Q: The target is a helix-turn-helix domain protein from Mucilaginibacter: MVSDLDKGILIQFGKRLKYLRQSKNLTYRKMALLCNVEYADIQRYETGKVNITLLSLGELAKALEVDPQELLNFKETLPDLKT

The starting design is a 94-residue minibinder: SLSLEELEDLIDKEIDAIFTLISKAQDEAQAKAKKEGRKPTADEVIDVFEKLRKEAGMPDSKLVKEFLKEFKKLDGADMSPSQIAKLLDKIAAQ

In silico complex, binder last:
């Protein structure tokens, strides 16, 4: 099976973050105003190339007004027939 | 007609787009130069950025022009993402 799960957890986190941010119509800069994460770091997380701390994940969840577990709900972002 | 909020949103979206493309260009130039055992130059990053900008249909705006001018002047190929973001924000505030 070749899927987004084979690309690694950081890539899936980046896609989930982008999905939630865009659904709230937030730019990186506007999102950074709502938490203690620089917009350069938010963009880097979305690339899937950079790991995130739990505290930073909490800051992103605060800015998005979601429970932190929603940032880890990769299934919802990339639904497929195997759900 | 655009409200002040809508104009600020458009500017923020342009800044986000420029930052995304320069970050991608820097990564691409770094990967290529690494295969040759060297560091990329600012001009190499700018060349990749211009390719990506044209592919994305992004206009060669005043903000793009001034950012790339300062990026080259400051040897931006060696700058961190945070340093690049601060440079872009500074130019956008002018």
């Amino acid at each position: 099976m070749v899927s987004d799960l084979d690309k690694g957890i950081l890539i899936q986190f980046g896609k989930r973050l982008k999905y939630l941010r865009q659904s709230k119509n937030l730019t990186y800069r506007k999102m950074a105003l709502l938490c203690n994460v620089e917009y350069a770091d938010i963009q880097r997380y979305e690339t899937g190339k950079v790991n995130i701390t739990l505290l930073s994940l909490g800051e992103l969840a605060k800015a998005l007004e979601v429970d932190p577990q929603e940032l880890l709900n990769f299934k919802e972002t990339l639904p497929d027939l195997k759900t | 007609s655009l409200s002040l909020e809508e104009l600020e949103d458009l500017i923020d979206k342009e800044i986000d787009a420029i930052f995304t493309l320069i970050s991608k260009a820097q990564d691409e130039a770094q990967a290529k130069a690494k295969k040759e055992g060297r560091k990329p130059t600012a001009d190499e990053v700018i060349d990749v950025f211009e390719k990506l900008r044209k592919e994305a249909g992004m206009p060669d705006s005043k903000l793009v022009k001034e950012f790339l001018k300062e990026f080259k002047k400051l040897d931006g190929a060696d700058m961190s993402p945070s340093q690049i973001a601060k440079l872009l924000d500074k130019i956008a505030a002018q």

Where do they meet?

A: At a largely helical patch of the target, where Tyr28 and Tyr39 lie among basic residues such as Arg29, Lys30, Arg44 and Lys49. The binder faces it with helices 1 and 4. All structures and binding outcomes here are computed, not measured. Each variant is compared with the reference, the best design so far.

Q: Is the variant with phenylalanine 19 to methionine and proline 81 to serine a stronger or weaker binder than the starting design?

A: Neither, it is predicted to be about on par. Met19, in helix 1, keeps the ring's packing against the target's Tyr39, Ala40 and Gln43. Ser81, in helix 4, still rests on the target's Arg44 and adds a hydrogen bond to Gln43, but the binder's Ser82 loses one to the target's Glu38. The starting design remains the reference.

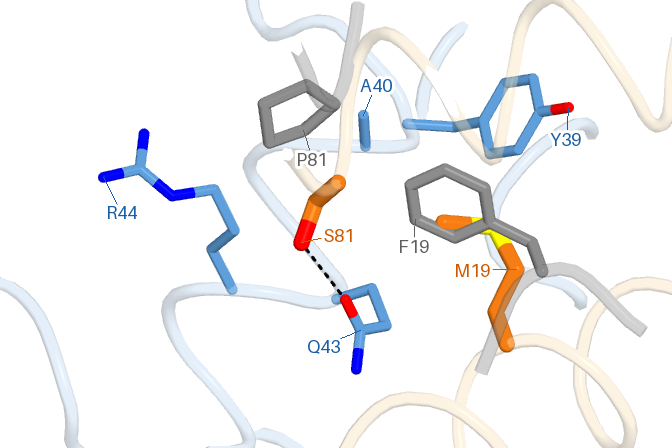
Phenylalanine 19 to methionine and proline 81 to serine near the target's Tyr39, Ala40, Gln43 and Arg44, with old side chains gray, new ones orange and target residues blue. These views use one predicted model apiece and draw its polar contacts as dashes; the text follows the consensus of the predictions, so the two can differ.

Q: Would aspartate 16 to glutamate with phenylalanine 19 to isoleucine compromise the binder's hold?

A: Yes, likely severely, and no reliable pose emerges. Asp16, in helix 1, packs against the target's Thr27 and Tyr28 and hydrogen-bonds to the Tyr28 backbone. Glutamate may be too long for that fit, or branched isoleucine may suit position 19 poorly.

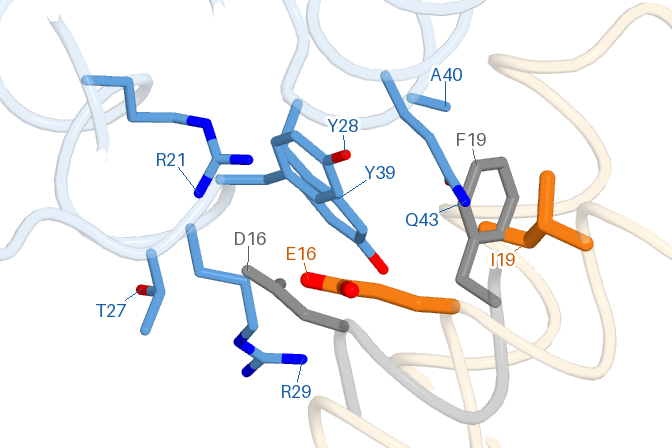
Aspartate 16 to glutamate and phenylalanine 19 to isoleucine near the target's Thr27, Tyr28, Tyr39 and Gln43.

Q: What is the net effect of aspartate 16 to valine with leucine 88 to alanine?

A: A large predicted loss, with the placement uncertain. Valine's side chain cannot make Asp16's hydrogen bond. Leu88, in helix 4, only grazes the target's Tyr39, but shortening it could disturb the binder's own packing.

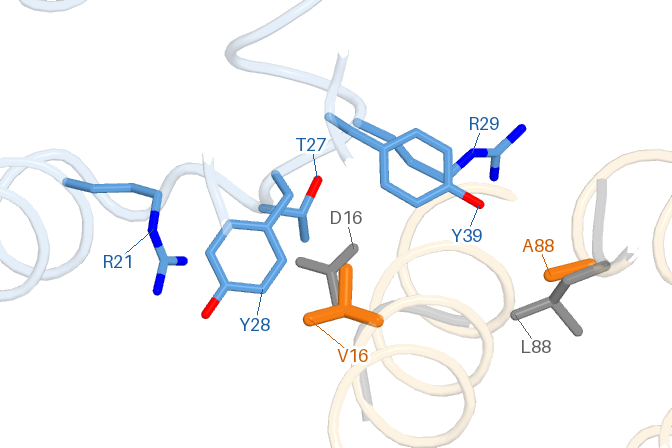
Aspartate 16 to valine and leucine 88 to alanine, laid onto the reference pose, near the target's Thr27, Tyr28 and Tyr39.

Q: Are aspartate 9 to alanine and aspartate 89 to glutamate bad news for binding?

A: Yes, predicted binding suffers, and the pose is unsettled. Alanine gives up helix 1's salt bridge to the target's Lys30. Asp89, in helix 4, pairs with the target's Arg29 and hydrogen-bonds to Tyr39, an arrangement a longer acid might strain. Either change could be responsible.

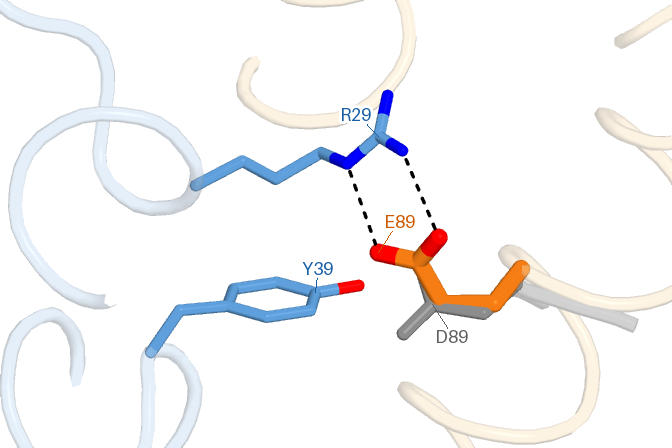
Aspartate 89 to glutamate beside the target's Arg29 and Tyr39.

Q: Stronger or weaker with phenylalanine 19 to tryptophan and aspartate 27 to glutamate?

A: Weaker, by prediction, with no dependable pose. Tryptophan may crowd the target's Tyr39, Ala40 and Gln43. Glutamate keeps the charge that Asp27, in helix 1, offers the target's Lys49, though its part in the loss is unknown.

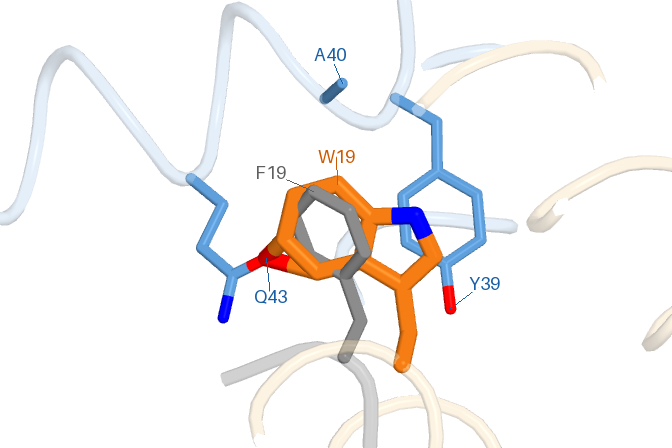
Phenylalanine 19 to tryptophan beside the target's Tyr39, Ala40 and Gln43.

Q: Would threonine 20 to aspartate with aspartate 89 to phenylalanine loosen the hold?

A: Unlikely; the hold is predicted to tighten, and this becomes the reference. Thr20, in helix 1, hardly reaches the target's Tyr28 and Gln43, whereas Asp20 hydrogen-bonds to both. Phe89 trades the salt bridge and hydrogen bond for packing alone against the target's Arg29 and Tyr39. This variant cannot apportion the credit.

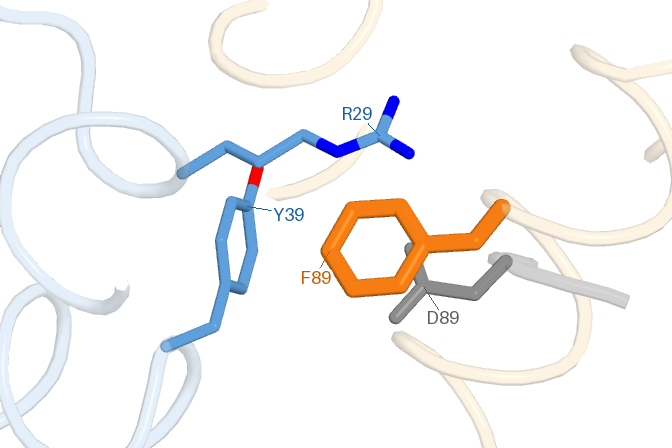
Aspartate 89 to phenylalanine next to the target's Arg29 and Tyr39.

Q: What do glutamate 36 to lysine and proline 81 to alanine do overall?

A: No net effect is predicted, so the reference stands. Position 36, in helix 1, has no lasting target contact either way. Pro81 here only brushes the target's Ala40 and Arg44, and alanine still brushes Ala40, so there seems little to lose.

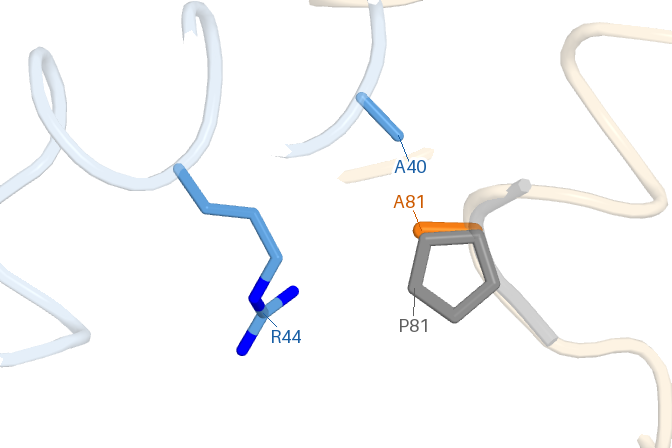
Proline 81 to alanine near the target's Ala40 and Arg44.

Q: Is phenylalanine 19 to methionine with serine 80 to proline bad news?

A: No, good news: predicted binding rises, and both changes carry forward. Met19 packs against the target's Tyr39 and Gln43 but leaves Ala40, while loop position 80 stays clear of the target. The contacts don't explain the gain. Proline might stiffen the loop, but its effect is not isolated.

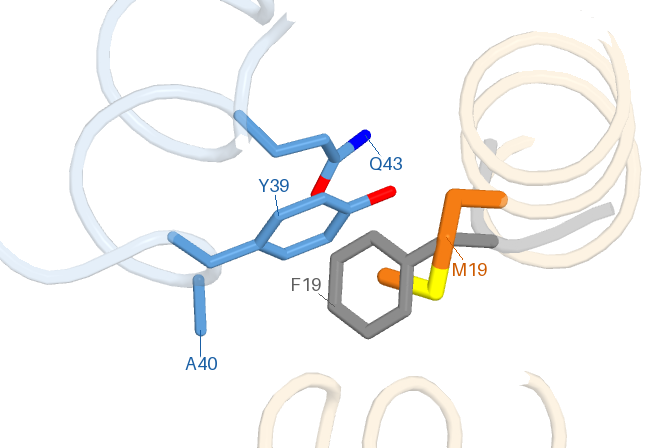
Phenylalanine 19 to methionine among the target's Tyr39, Ala40 and Gln43.

Q: Does phenylalanine 89 to histidine make a stronger or weaker binder?

A: Far weaker in the prediction, with no trustworthy pose. Phe89 lies against the target's Arg29 and Tyr39. Histidine plausibly offers less nonpolar surface for that packing, without supplying a negative charge for the arginine.

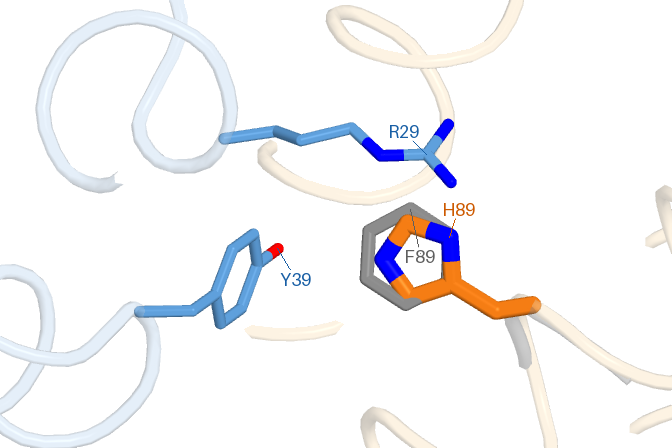
Phenylalanine 89 to histidine, laid onto the reference pose, beside the target's Arg29 and Tyr39.

Q: Would phenylalanine 89 to aspartate compromise the hold?

A: Unlikely; it is expected to tighten, giving a new reference. Asp89 recovers its salt bridge to the target's Arg29 and hydrogen bond to Tyr39. The binder's Ile15 now packs on both, and its Asp16 pairs with the target's Arg21, although some hydrogen bonds elsewhere go. Since aspartate outdoes phenylalanine here, the earlier paired gain probably came from Asp20.

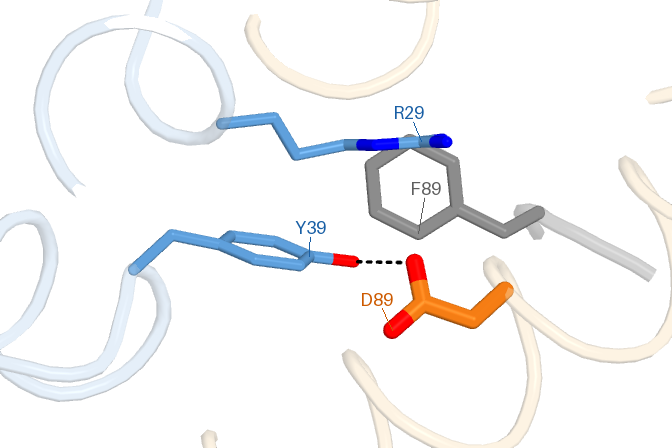
Phenylalanine 89 to aspartate with the target's Arg29 and Tyr39.

Q: What is the net effect of aspartate 27 to glutamate, valine 64 to serine and proline 80 to serine?

A: Essentially none is predicted, and the reference is kept. Glu27 preserves the salt bridge to the target's Lys49. Neither position 64, in helix 3, nor position 80 makes steady target contact. Pro80 thus looks dispensable, unless the other changes mask its loss.

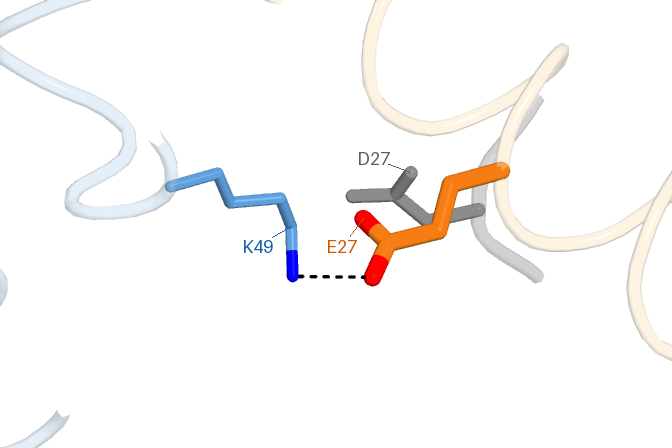
Aspartate 27 to glutamate beside the target's Lys49.

Q: Does alanine 17 to glutamate with aspartate 27 to glutamate spell trouble?

A: Yes, predicted binding suffers badly. Glu27 now scarcely reaches the target's Lys49, while position 17, in helix 1, stays out of contact. Glu27 was tolerated in the previous variant, so Glu17 or the combination may be unsettling the helix, though the contacts don't show how.

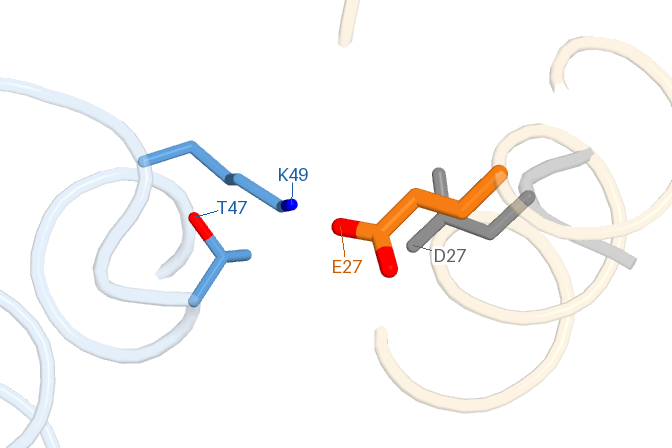
Aspartate 27 to glutamate near the target's Thr47 and Lys49.

Q: Stronger or weaker with lysine 24 to aspartate, aspartate 60 to glutamate and proline 81 to serine?

A: Stronger, as modelled, and all three enter the reference. Ser81 rests on the target's Arg44 as proline did, and neither position 24, in helix 1, nor loop position 60 holds a target contact. With no new contact to explain it, one guess is that the added negative charge suits this basic surface.

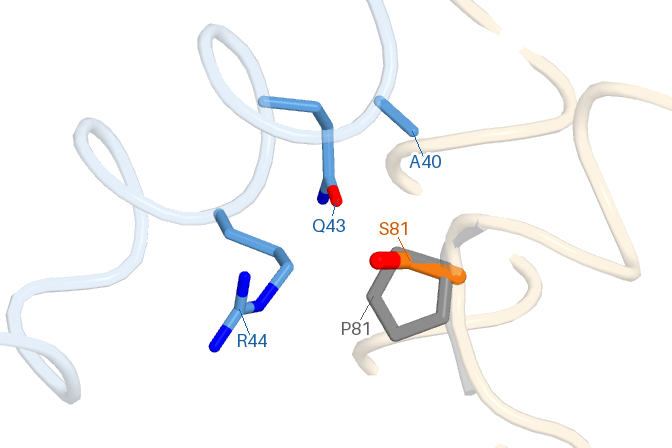
Proline 81 to serine near the target's Ala40, Gln43 and Arg44.

Q: Would serine 23 to methionine with alanine 92 to arginine weaken the hold?

A: Yes, sharply, by prediction. Ser23, in helix 1, skims the target's Gln43, Thr47 and Lys49, and methionine packs on Gln43. Arg92, in helix 4, puts positive charge near the target's Arg29, which alanine merely grazed. The binder also loses Ile15's packing on Tyr39 and Asp20's salt bridge to the target's Lys18. Repulsion is a plausible cause, though methionine's bulk may contribute.

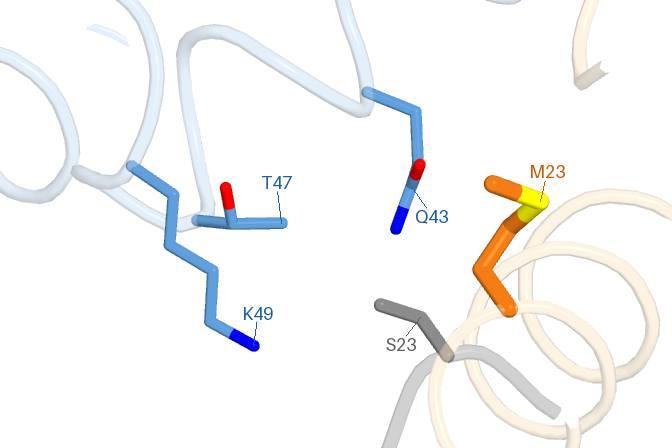
Serine 23 to methionine near the target's Gln43, Thr47 and Lys49.

Q: What is the net result of aspartate 12 to lysine with aspartate 20 to phenylalanine?

A: A large computed loss, leaving the pose in doubt. Asp12, in helix 1, forms a salt bridge with the target's Arg29, which lysine would probably repel. Phenylalanine cannot reproduce Asp20's salt bridge to the target's Lys18 or its hydrogen bond to Tyr28.

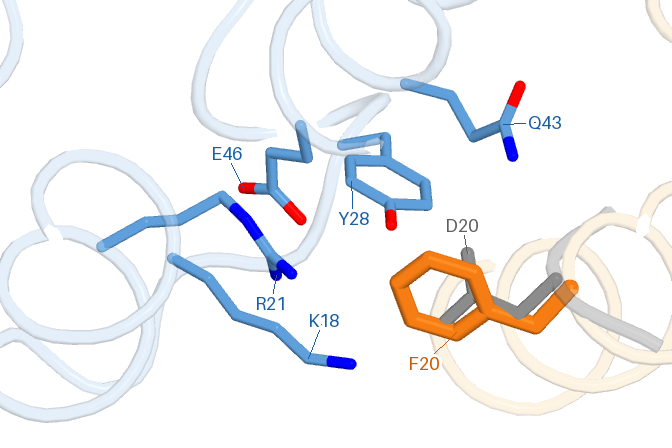
Aspartate 20 to phenylalanine, laid onto the reference pose, near the target's Lys18, Arg21 and Tyr28.

Q: Is aspartate 16 to alanine with aspartate 20 to glutamate bad news?

A: Yes, predicted binding falls steeply, and no convincing pose appears. Alanine removes the group that engages the target's Arg21 and Tyr28 backbone. Glu20 keeps its charge but may overreach the target's Lys18 and Tyr28. Every variant replacing Asp16 fares much worse, although each carries a second change.

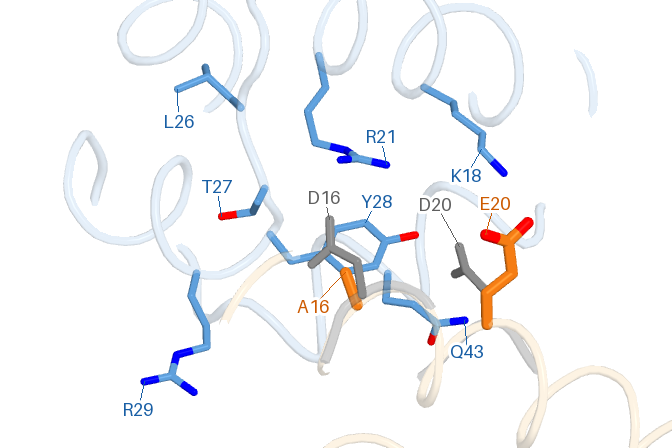
Aspartate 16 to alanine and aspartate 20 to glutamate, laid onto the reference pose, near the target's Lys18, Arg21, Thr27 and Tyr28.

Q: Which design comes out best?

A: The one carrying Met19, Asp20, Asp24, Glu60, Pro80 and Ser81, with Asp89 restored. It is predicted to bind far better than the start, with a confidently modelled interface.

Its sequence is: SLSLEELEDLIDKEIDAIMDLISDAQDEAQAKAKKEGRKPTADEVIDVFEKLRKEAGMPESKLVKEFLKEFKKLDGADMPSSQIAKLLDKIAAQ

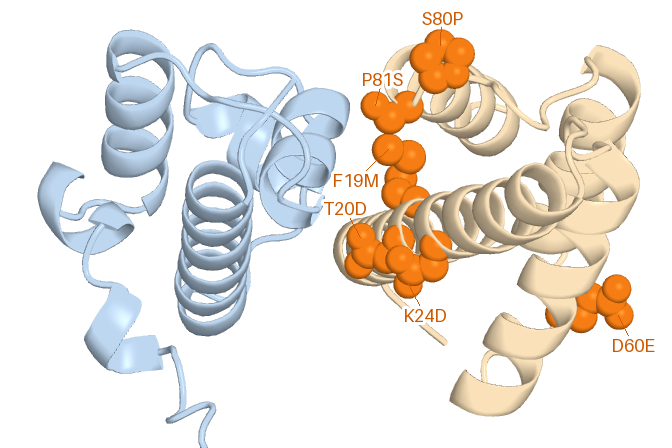
The whole final complex, with the target pale blue, the binder pale orange and side chains that differ from the start as orange spheres.

Q: So what does this target want from a binder?

A: The predictions favor short acidic side chains facing its basic residues. Binder Asp16 meets the target's Arg21 and Tyr28 backbone, Asp20 meets Lys18 and Tyr28, and Asp12 and Asp89 share Arg29, with Asp89 also bonding to Tyr39. Asp9 and Asp27 pair with the target's Lys30 and Lys49, and position 27 can sometimes take glutamate.

Among these charges, the predictions favor nonpolar packing around the target's Tyr39 from binder Ile15, Ala85 and a methionine or phenylalanine at 19, while position 81 is permissive. They disfavor histidine at 89. On evidence from paired changes, they also argue against replacing Asp16, lengthening the acids at 20 or 89, glutamate at 17, isoleucine or tryptophan at 19, and positive charge near the target's Arg29.